Researcher: The target is an HTH cro/C1-type domain-containing protein from Bacillaceae.

Target sequence: MHALDYFFSLWKLKNKDVAEYLGIPAPQINDWKKGRRPIPKHHLEKLCELFNIPKEKSYLLQKESLTKIDRLEIEIILYKAKLKNFVEGDDEQINKAIRMNFEAYIAACERNIEALKVLKQLEDELFGCSHVPQLFYKNLEKVKCLIEEIKNGM

Starting minibinder sequence: GSRFRLSPVERRAHLAFRGLAIWVLRRLLRRYYGEEVEDEEADRIIESFREIADELDDPDEVFDRFREEYPGFSEKRRRYSLELLWFILFV

Predicted complex (target, then binder):
């Protein structure tokens, strides 16, 4: 699944909506989604404005497949955009509840990204020893013990 | 079998946003309509709104269809309430 499919799904946008925003024919969007052509810089910049994507994360729009971390990053972008675009009403308790819930979700996504990065480091360390069977199995037993401790609430 | 499922983060947030939508709806109904509804009724109203929104792409069509089901939302000043529910549940 191309990143554009994920962004469009989350924002509830169709190809025609985005094509109109960019001033291009809708079939050109499909060329991007299928990886036939990269998104041109001019359109990439407009899409970053549309989705509130920071410049350093514009590469997400070009990805032809998404990792779990990528999906969580896009969720963070979405909810930061929602907070930026939130039109507050006259009920301050409603305003506060919405902001707190969206901020808590962003924080949860950030925690999960951090955990996924730590798990990747663990994977690299464990398999980095795979050519030394005795060390590999010693480390694997440590990981099994850690898993059991987490399951038991220790 | 199904290979796609919500992550633990997505599941927790989905439940929280459903609960947020229920809480917001009950407060809007009390404040603007003078109505006290239980969580179960508010949840049914939210589910009806979500089902309509899943079938239709245009928010204006969703709001029109929803107003047919719940005529109390037909007044112009109540559009913000529908826009807010949309905002919480979708983009």
């Amino acid at each position: 699944m191309h990143a554009l499919d994920y962004f469009f799904s989350l924002w509830k946008l169709k190809n025609k909506d985005v094509a109109e925003y960019l001033g291009i024919p809708a079939p050109q969007i499909n060329d991007w989604k299928k990886g036939r052509r990269p998104i041109p810089k001019h359109h990439l910049e407009k899409l970053c404005e549309l989705f509130n994507i920071p410049k350093e994360k514009s590469y997400l729009l070009q990805k032809e497949s998404l990792t779990k971390i990528d999906r969580l990053e896009i969720e963070i972008i979405l909810y930061k955009a929602k907070l930026k675009n939130f039109v507050e009403g006259d009920d301050e308790q409603i305003n506060k509840a919405i902001r707190m819930n969206f901020e808590a979700y962003i924080a949860a996504c950030e925690r999960n990204i951090e955990a996924l990065k730590v798990l990747k480091q663990l994977e690299d360390e464990l398999f980095g020893c795979s050519h030394v069977p005795q060390l590999f199995y010693k480390n694997l037993e440590k990981v099994k013990c850690l898993i059991e401790e987490i399951k038991n609430g220790m | 079998g199904s290979r796609f499922r919500l992550s633990p983060v997505e599941r927790r947030a989905h439940l929280a946003f459903r609960g947020l939508a229920i809480w917001v709806l009950r407060r809007l109904l009390r404040r603007y309509y003078g109505e006290e509804v239980e969580d179960e009724e508010a949840d049914r109203i939210i589910e009806s709104f979500r089902e309509i929104a899943d079938e239709l792409d245009d928010p204006d069509e969703v709001f029109d269809r929803f107003r047919e089901e719940y005529p109390g939302f037909s007044e112009k000043r109540r559009r913000y309430s529908l826009e807010l529910l949309w905002f919480i549940l979708f983009v």

Modeller: All the structures and effects described here are computed rather than measured, and real binding may differ.

Researcher: How does Phe4Tyr+Phe90Ile alter the way the binder recognises the target?

Modeller: Predicted recognition is about the same, so the starting design remains the current lead. In the binder's opening loop, Phe4 only grazes target Arg71, whereas Tyr4 rests against target Met1 and Tyr6. In the tail, Ile90 still meets target Lys12 but loses the backbone hydrogen bond to target Lys82. The gains and losses may cancel.

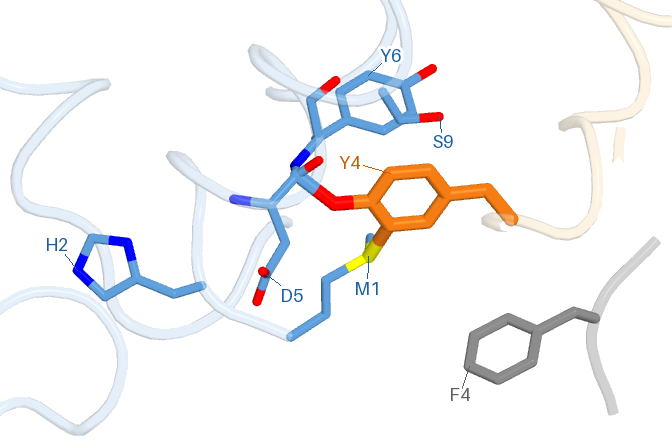
Phe4Tyr near target Met1 and Tyr6, with the old binder laid onto the new pose, the old side chain gray, the new one orange and target residues blue. Dashes in these pictures mark polar contacts in a single prediction; only those that persist from model to model count as bonds in the text.

Researcher: Does Val9Leu+Arg31Lys improve binding, or is it a liability?

Modeller: It's predicted to be a major liability. In helix 1, binder Val9 nestles against target Tyr105, Ala108 and Asn112, but Leu9 finds no lasting contact. Lys31 keeps the salt bridge to target Asp91 and adds one to Asp90. The binder shifts, and helix 4 loses hydrogen bonds. Leucine may be too long for valine's niche.

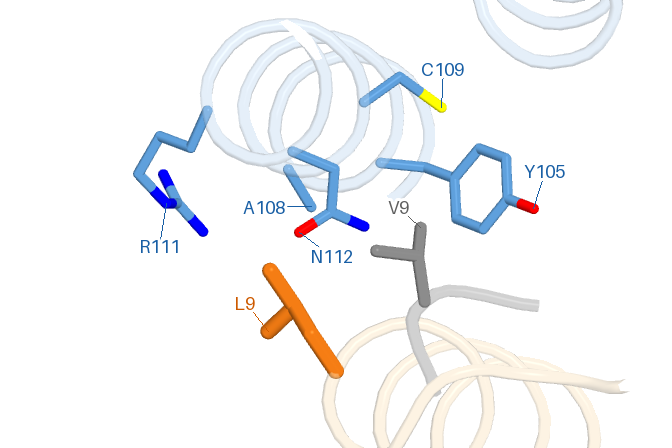
Val9Leu beside target Tyr105, Ala108 and Asn112.

Researcher: True or false: Trp23Gln+Val91Trp would cost the binder some binding.

Modeller: True, the predicted loss is large. Binder Trp23, in helix 1, covers target Gln93, Ile94 and Ala97, while the terminal Val91 meets target Leu10, Trp11 and Leu78. The candidate cannot be placed reliably, so lost hydrophobic cover and a crowded tail are only possible explanations.

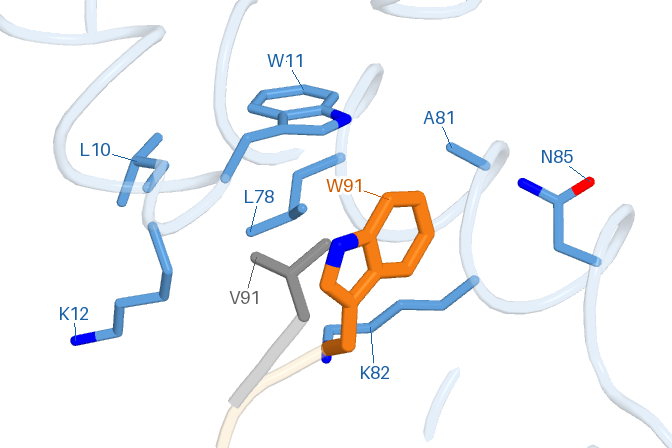
Val91Trp among target Leu10, Trp11, Leu78 and Lys82.

Researcher: Is the Leu28Ile+Leu84Arg candidate a stronger binder than the current lead, or a weaker one?

Modeller: A weaker one, as modelled. Binder Leu28 sits against target Ile94, which Ile28 hardly reaches. In helix 4, Arg84 trades leucine's contact with target Ile98 for a hydrogen bond to the backbone of target Val87, and the binder moves. That polar contact may not repay the lost hydrophobic packing.

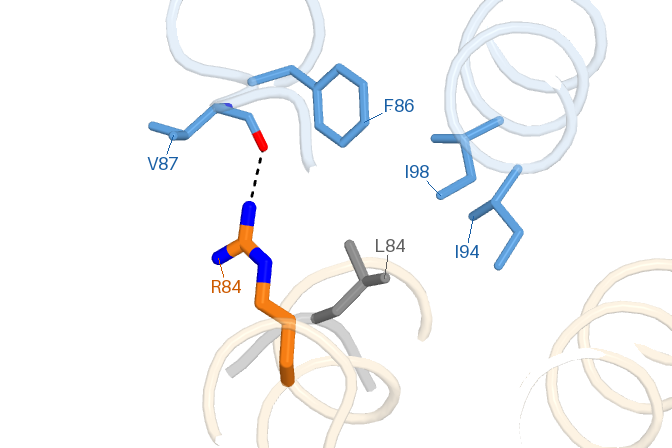
Leu84Arg near target Phe86, Val87, Ile94 and Ile98.

Researcher: What does Glu10Ile+Arg31Tyr do to recognition?

Modeller: Predicted recognition worsens sharply. Isoleucine removes the negative charge that binder Glu10 holds near target Glu75, but offers no hydrogen bonds from its side chain. Tyrosine cannot reproduce Arg31's salt bridge to target Asp91. Either helix 1 mutation could matter, and there is no dependable bound arrangement to inspect.

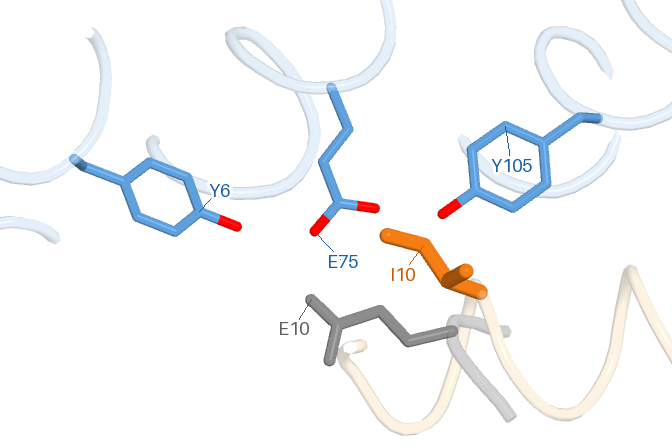
Glu10Ile near target Tyr6, Glu75 and Tyr105.

Researcher: Is Glu10Gln+Glu75Gly an improvement or a liability?

Modeller: It improves predicted binding and becomes the current lead, with both mutations carried forward. Where binder Glu10 faces the like charge of target Glu75, neutral Gln10 lies against that residue and hydrogen bonds to it and to target Tyr6. The binder's own position 75, in a loop, makes no persistent target contact before or after. Replacing repulsion with hydrogen bonds is the likely explanation, though a contribution from the glycine cannot be excluded.

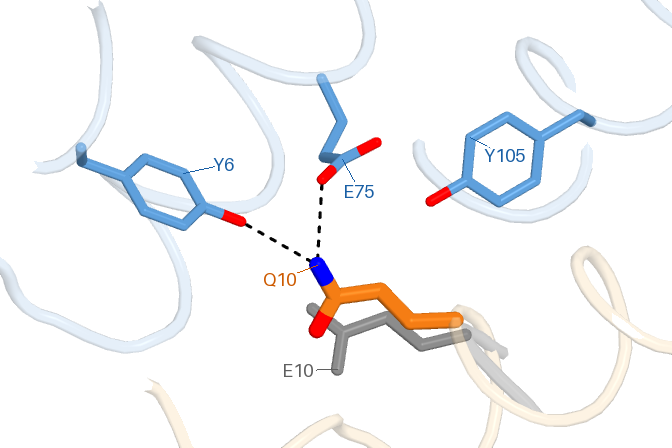
Glu10Gln near target Tyr6, Glu75 and Tyr105.

Researcher: True or false: Ser2Ile+Trp23Lys would weaken binding.

Modeller: True, modelled binding falls steeply. Binder Ser2, in the opening loop, only brushes target Ser9, while Trp23 spreads over target Gln93, Ile94 and Ala97. The new contacts are too uncertain to describe, but a flexible, charged lysine is probably a poor substitute for that broad ring, as glutamine may be.

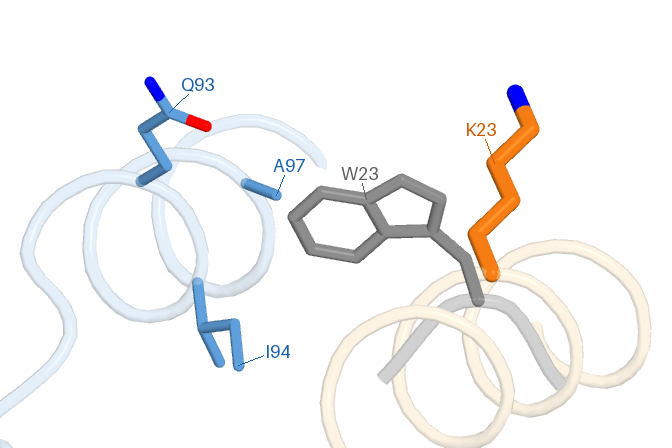
Trp23Lys beside target Gln93, Ile94 and Ala97.

Researcher: Which better describes Arg31Lys+Val91Glu: stronger than the current lead, or weaker?

Modeller: Neither; it's expected to bind about equally, and the lead stays. Binder Lys31 preserves arginine's salt bridge to target Asp91, suggesting that positive charge is what counts there. At the tail, Val91's packing against target Leu10 and Leu78 gives way to glancing contacts from Glu91. The tolerance of Lys31 also points to Val9Leu as the likelier problem in their earlier pairing.

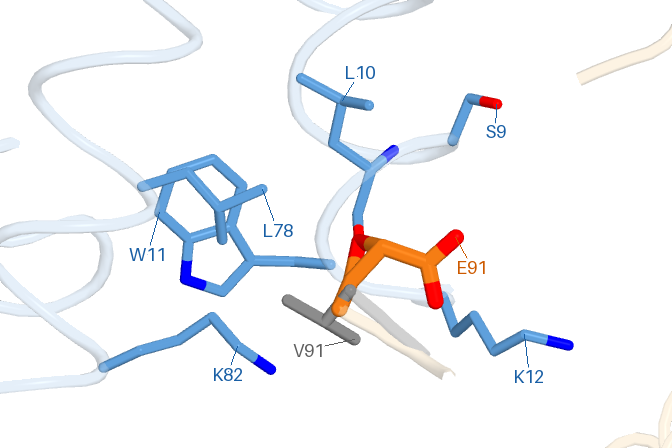
Val91Glu among target Leu10, Trp11, Leu78 and Lys82.

Researcher: How does Gln10Asn+Leu20Gln alter recognition?

Modeller: Recognition is predicted to be far worse. Binder Gln10 bonds to target Tyr6 and Glu75, and Leu20, midway along helix 1, fits against target Ala97, Ile98 and Asn101. No trustworthy placement emerges for the candidate. Asparagine may be too short for the first site, and glutamine too polar for the second.

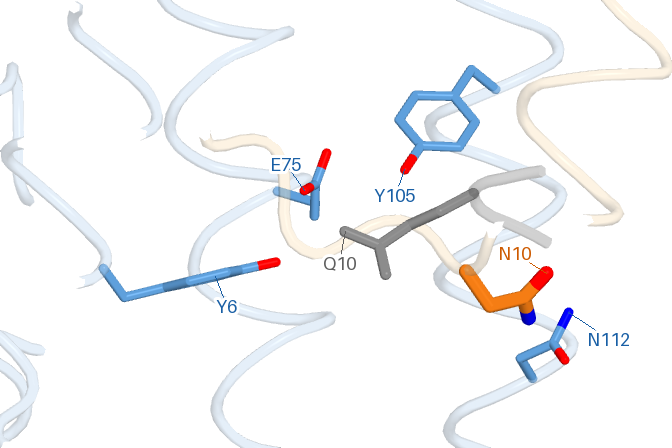
Gln10Asn laid onto the earlier design's pose, near target Tyr6, Glu75 and Tyr105.

Researcher: Does Val9Glu+Leu20Arg help binding or hinder it?

Modeller: It's a severe liability in the prediction. Binder Val9 and Leu20 occupy largely nonpolar patches, around target Tyr105 and Ala108 and around target Ala97 and Ile98. Burying charges there would probably be costly, although the candidate's position is too uncertain to show this.

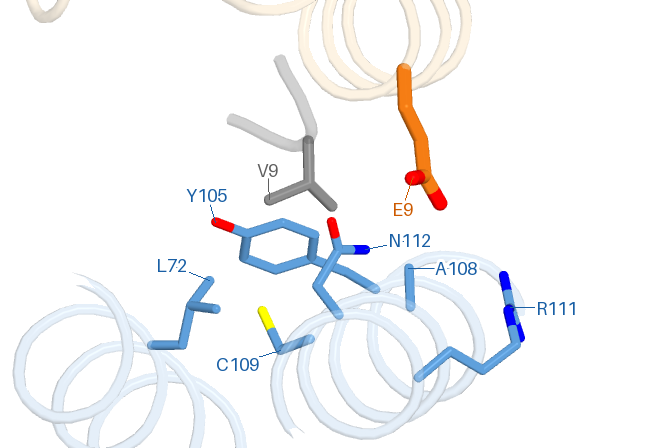
Val9Glu laid onto the earlier design's pose, near target Tyr105, Ala108 and Asn112.

Researcher: True or false: Gln10Asn+Leu84Met would give up some binding.

Modeller: True, much of the predicted binding is lost. One carbon shorter than glutamine, binder Asn10 loses the hydrogen bonds to target Tyr6 and Glu75 and merely skims target Asn112. Met84 meets target Phe86 instead of Ile98. The binder shifts, and its Phe4 and Ala13 lose packing too. Reach and shape seem to matter even when the chemistry is conserved.

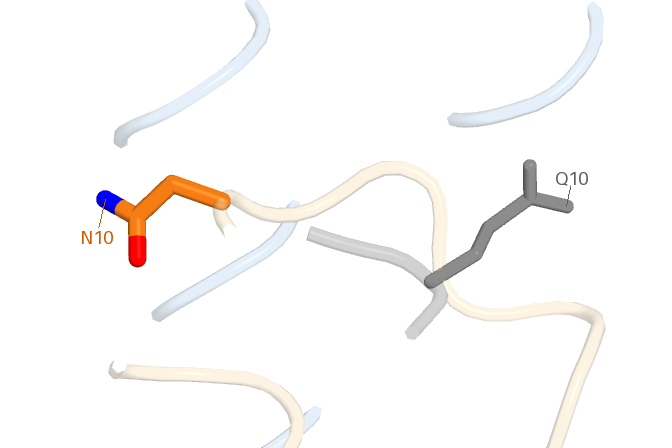
Gln10Asn with the old binder laid onto the new pose and no target residue close enough to draw.

Researcher: Does Phe90Val+Val91Pro make a stronger binder or a weaker one?

Modeller: A stronger one by prediction, so both tail mutations join the current lead. Val90 keeps phenylalanine's contact with target Lys12 and its backbone hydrogen bond to target Lys82. Pro91 retains the contact with target Leu10 but not Leu78. Binder Asp57 switches its salt bridge from target Lys14 to Lys12. Proline may steady the tail, but the contacts alone don't explain the gain.

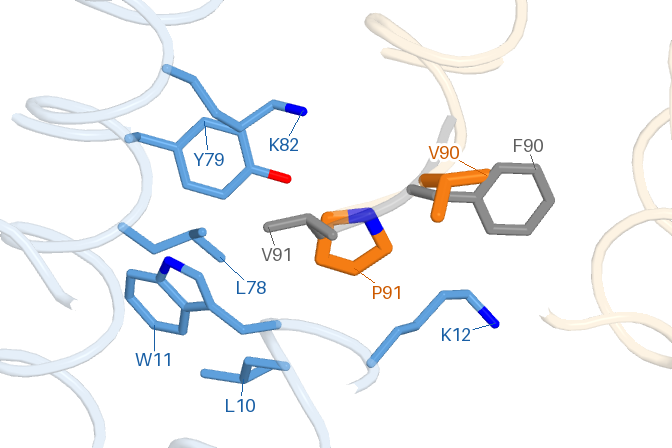
Phe90Val+Val91Pro near target Leu10, Lys12, Leu78 and Lys82.

Researcher: How does recognition respond to Arg3Phe+Ile88His?

Modeller: It's expected to worsen greatly. In the opening loop, Phe3 engages target Met1 more fully than arginine does. In helix 4, however, His88 loses isoleucine's packing against target Ile98 and scarcely reaches target Phe102. Binder Trp86 also loses its contact with target Lys12, and Phe87 its backbone bond to target Lys82. The more polar histidine may unsettle this stretch.

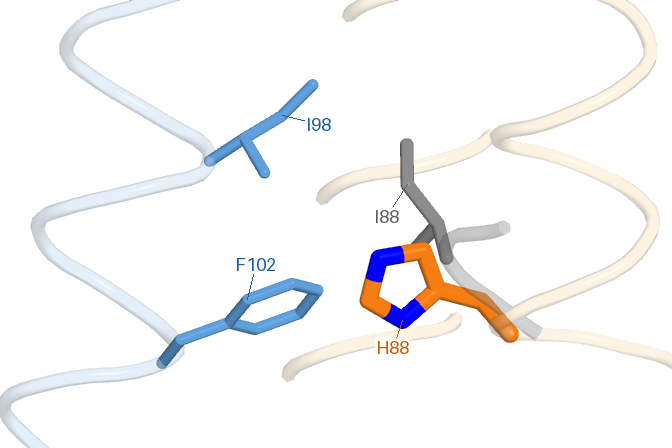
Ile88His beside target Ile98 and Phe102.

Researcher: Does Phe4Leu+Ser7Ala improve binding, or is it a liability?

Modeller: It's a predicted liability. In the current lead, binder Phe4 lies against target Met1, Tyr6 and Arg71, while Ser7 just brushes target Leu72. Neither replacement holds a steady contact, so the opening loop probably benefits from an aromatic ring.

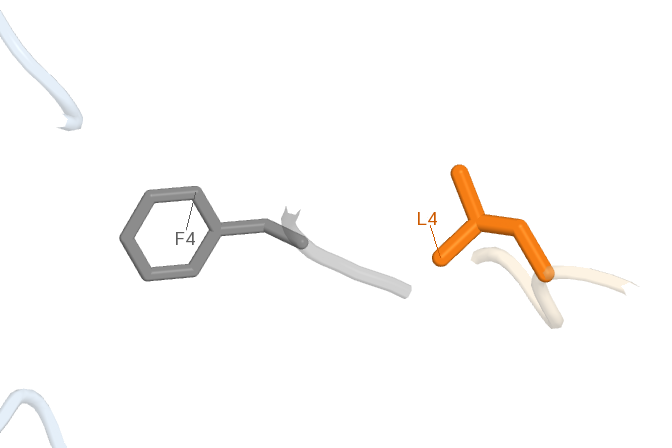
Phe4Leu with the old binder laid onto the new pose and no target residue near enough to draw.

Researcher: True or false: Phe17Tyr+Leu28Tyr would cost some binding.

Modeller: True, and the computed loss is large. Binder Phe17, in helix 1, sits among target Tyr79, Asn101, Phe102 and Tyr105, whereas Tyr17 keeps only Tyr79 and Phe102. Tyr28 largely loses leucine's contact with target Ile94, and binder Leu84 comes away from target Ile98. The added hydroxyl at 17, the extra bulk at 28, or both may spoil the fit.

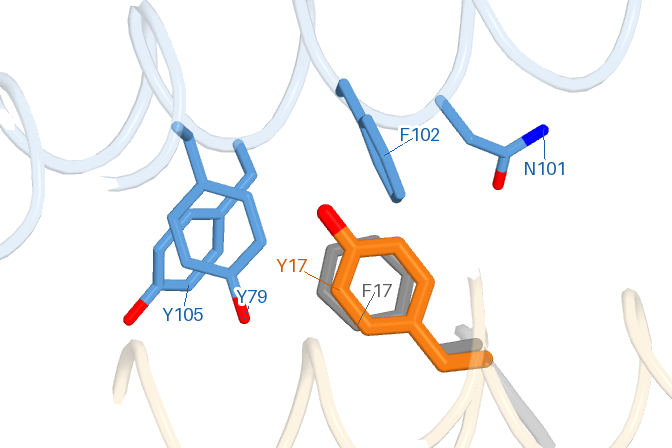
Phe17Tyr among target Tyr79, Asn101, Phe102 and Tyr105.

Researcher: Is Phe17His+Val90Trp stronger or weaker than the current lead?

Modeller: Far weaker, as modelled. Binder His17 hydrogen bonds to target Tyr79 and Asn101, but loses phenylalanine's packing against Asn101 and Tyr105. Trp90 keeps valine's contacts with target Lys12 and Lys82, while binder Asp57 returns from target Lys12 to Lys14. Hydrogen bonds seem a poor exchange for filling this aromatic pocket, although the bulkier tail may also contribute.

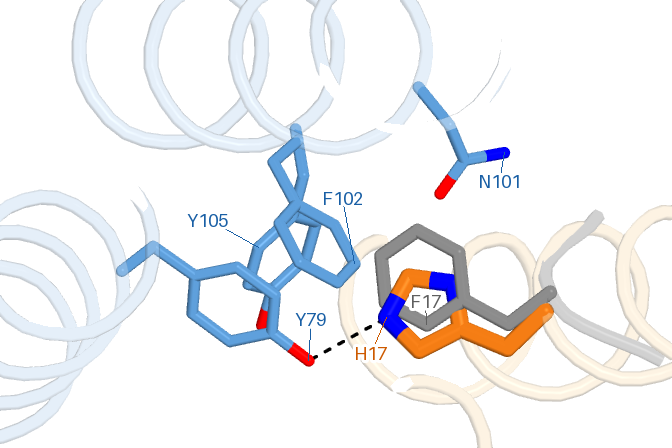
Phe17His among target Tyr79, Asn101, Phe102 and Tyr105.

Researcher: Which design comes out best overall?

Modeller: The one carrying Glu10Gln+Glu75Gly+Phe90Val+Val91Pro. It is predicted to bind far better than the starting design, and its interface is modelled with confidence.

Final sequence: GSRFRLSPVQRRAHLAFRGLAIWVLRRLLRRYYGEEVEDEEADRIIESFREIADELDDPDEVFDRFREEYPGFSGKRRRYSLELLWFILVP

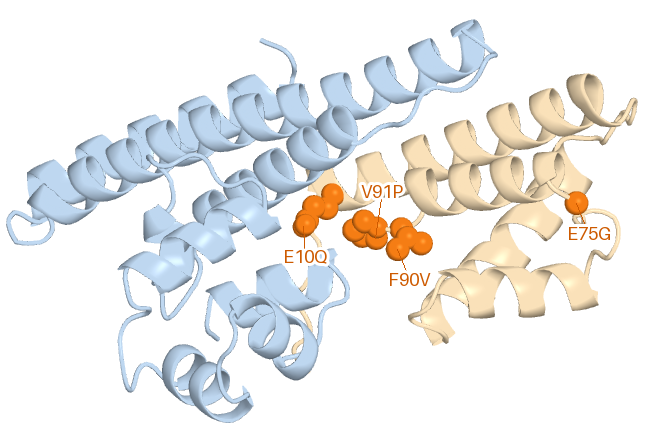
The whole final complex, with the target pale blue, the binder pale orange and side chains that differ from the start as orange spheres.

Researcher: What does this target want from a binder?

Modeller: Because the mutations come in pairs, preferences at single positions are inferences. The predictions favor a hydrophobic face on binder helix 1, following the target helix from Gln93 to Asn112: compact valine at 9, phenylalanine at 17, leucine at 20 and 28, and broad tryptophan at 23. On helix 4, they favor aliphatic Leu84 and Ile88, which join Phe87 around target Ile98.

At the edges, they favor a neutral hydrogen bonding side chain with glutamine's reach at binder position 10, facing target Glu75, and a positive charge at 31, facing target Asp91. An aromatic ring suits position 4. The tail tolerates more variety, with Val90 and Pro91 together faring best.

They disfavor charged or polar groups on the hydrophobic face, extra bulk at binder positions 9 and 28, and an acidic or shortened side chain at 10. Candidates that gain hydrogen bonds while giving up central hydrophobic packing are predicted to bind less well.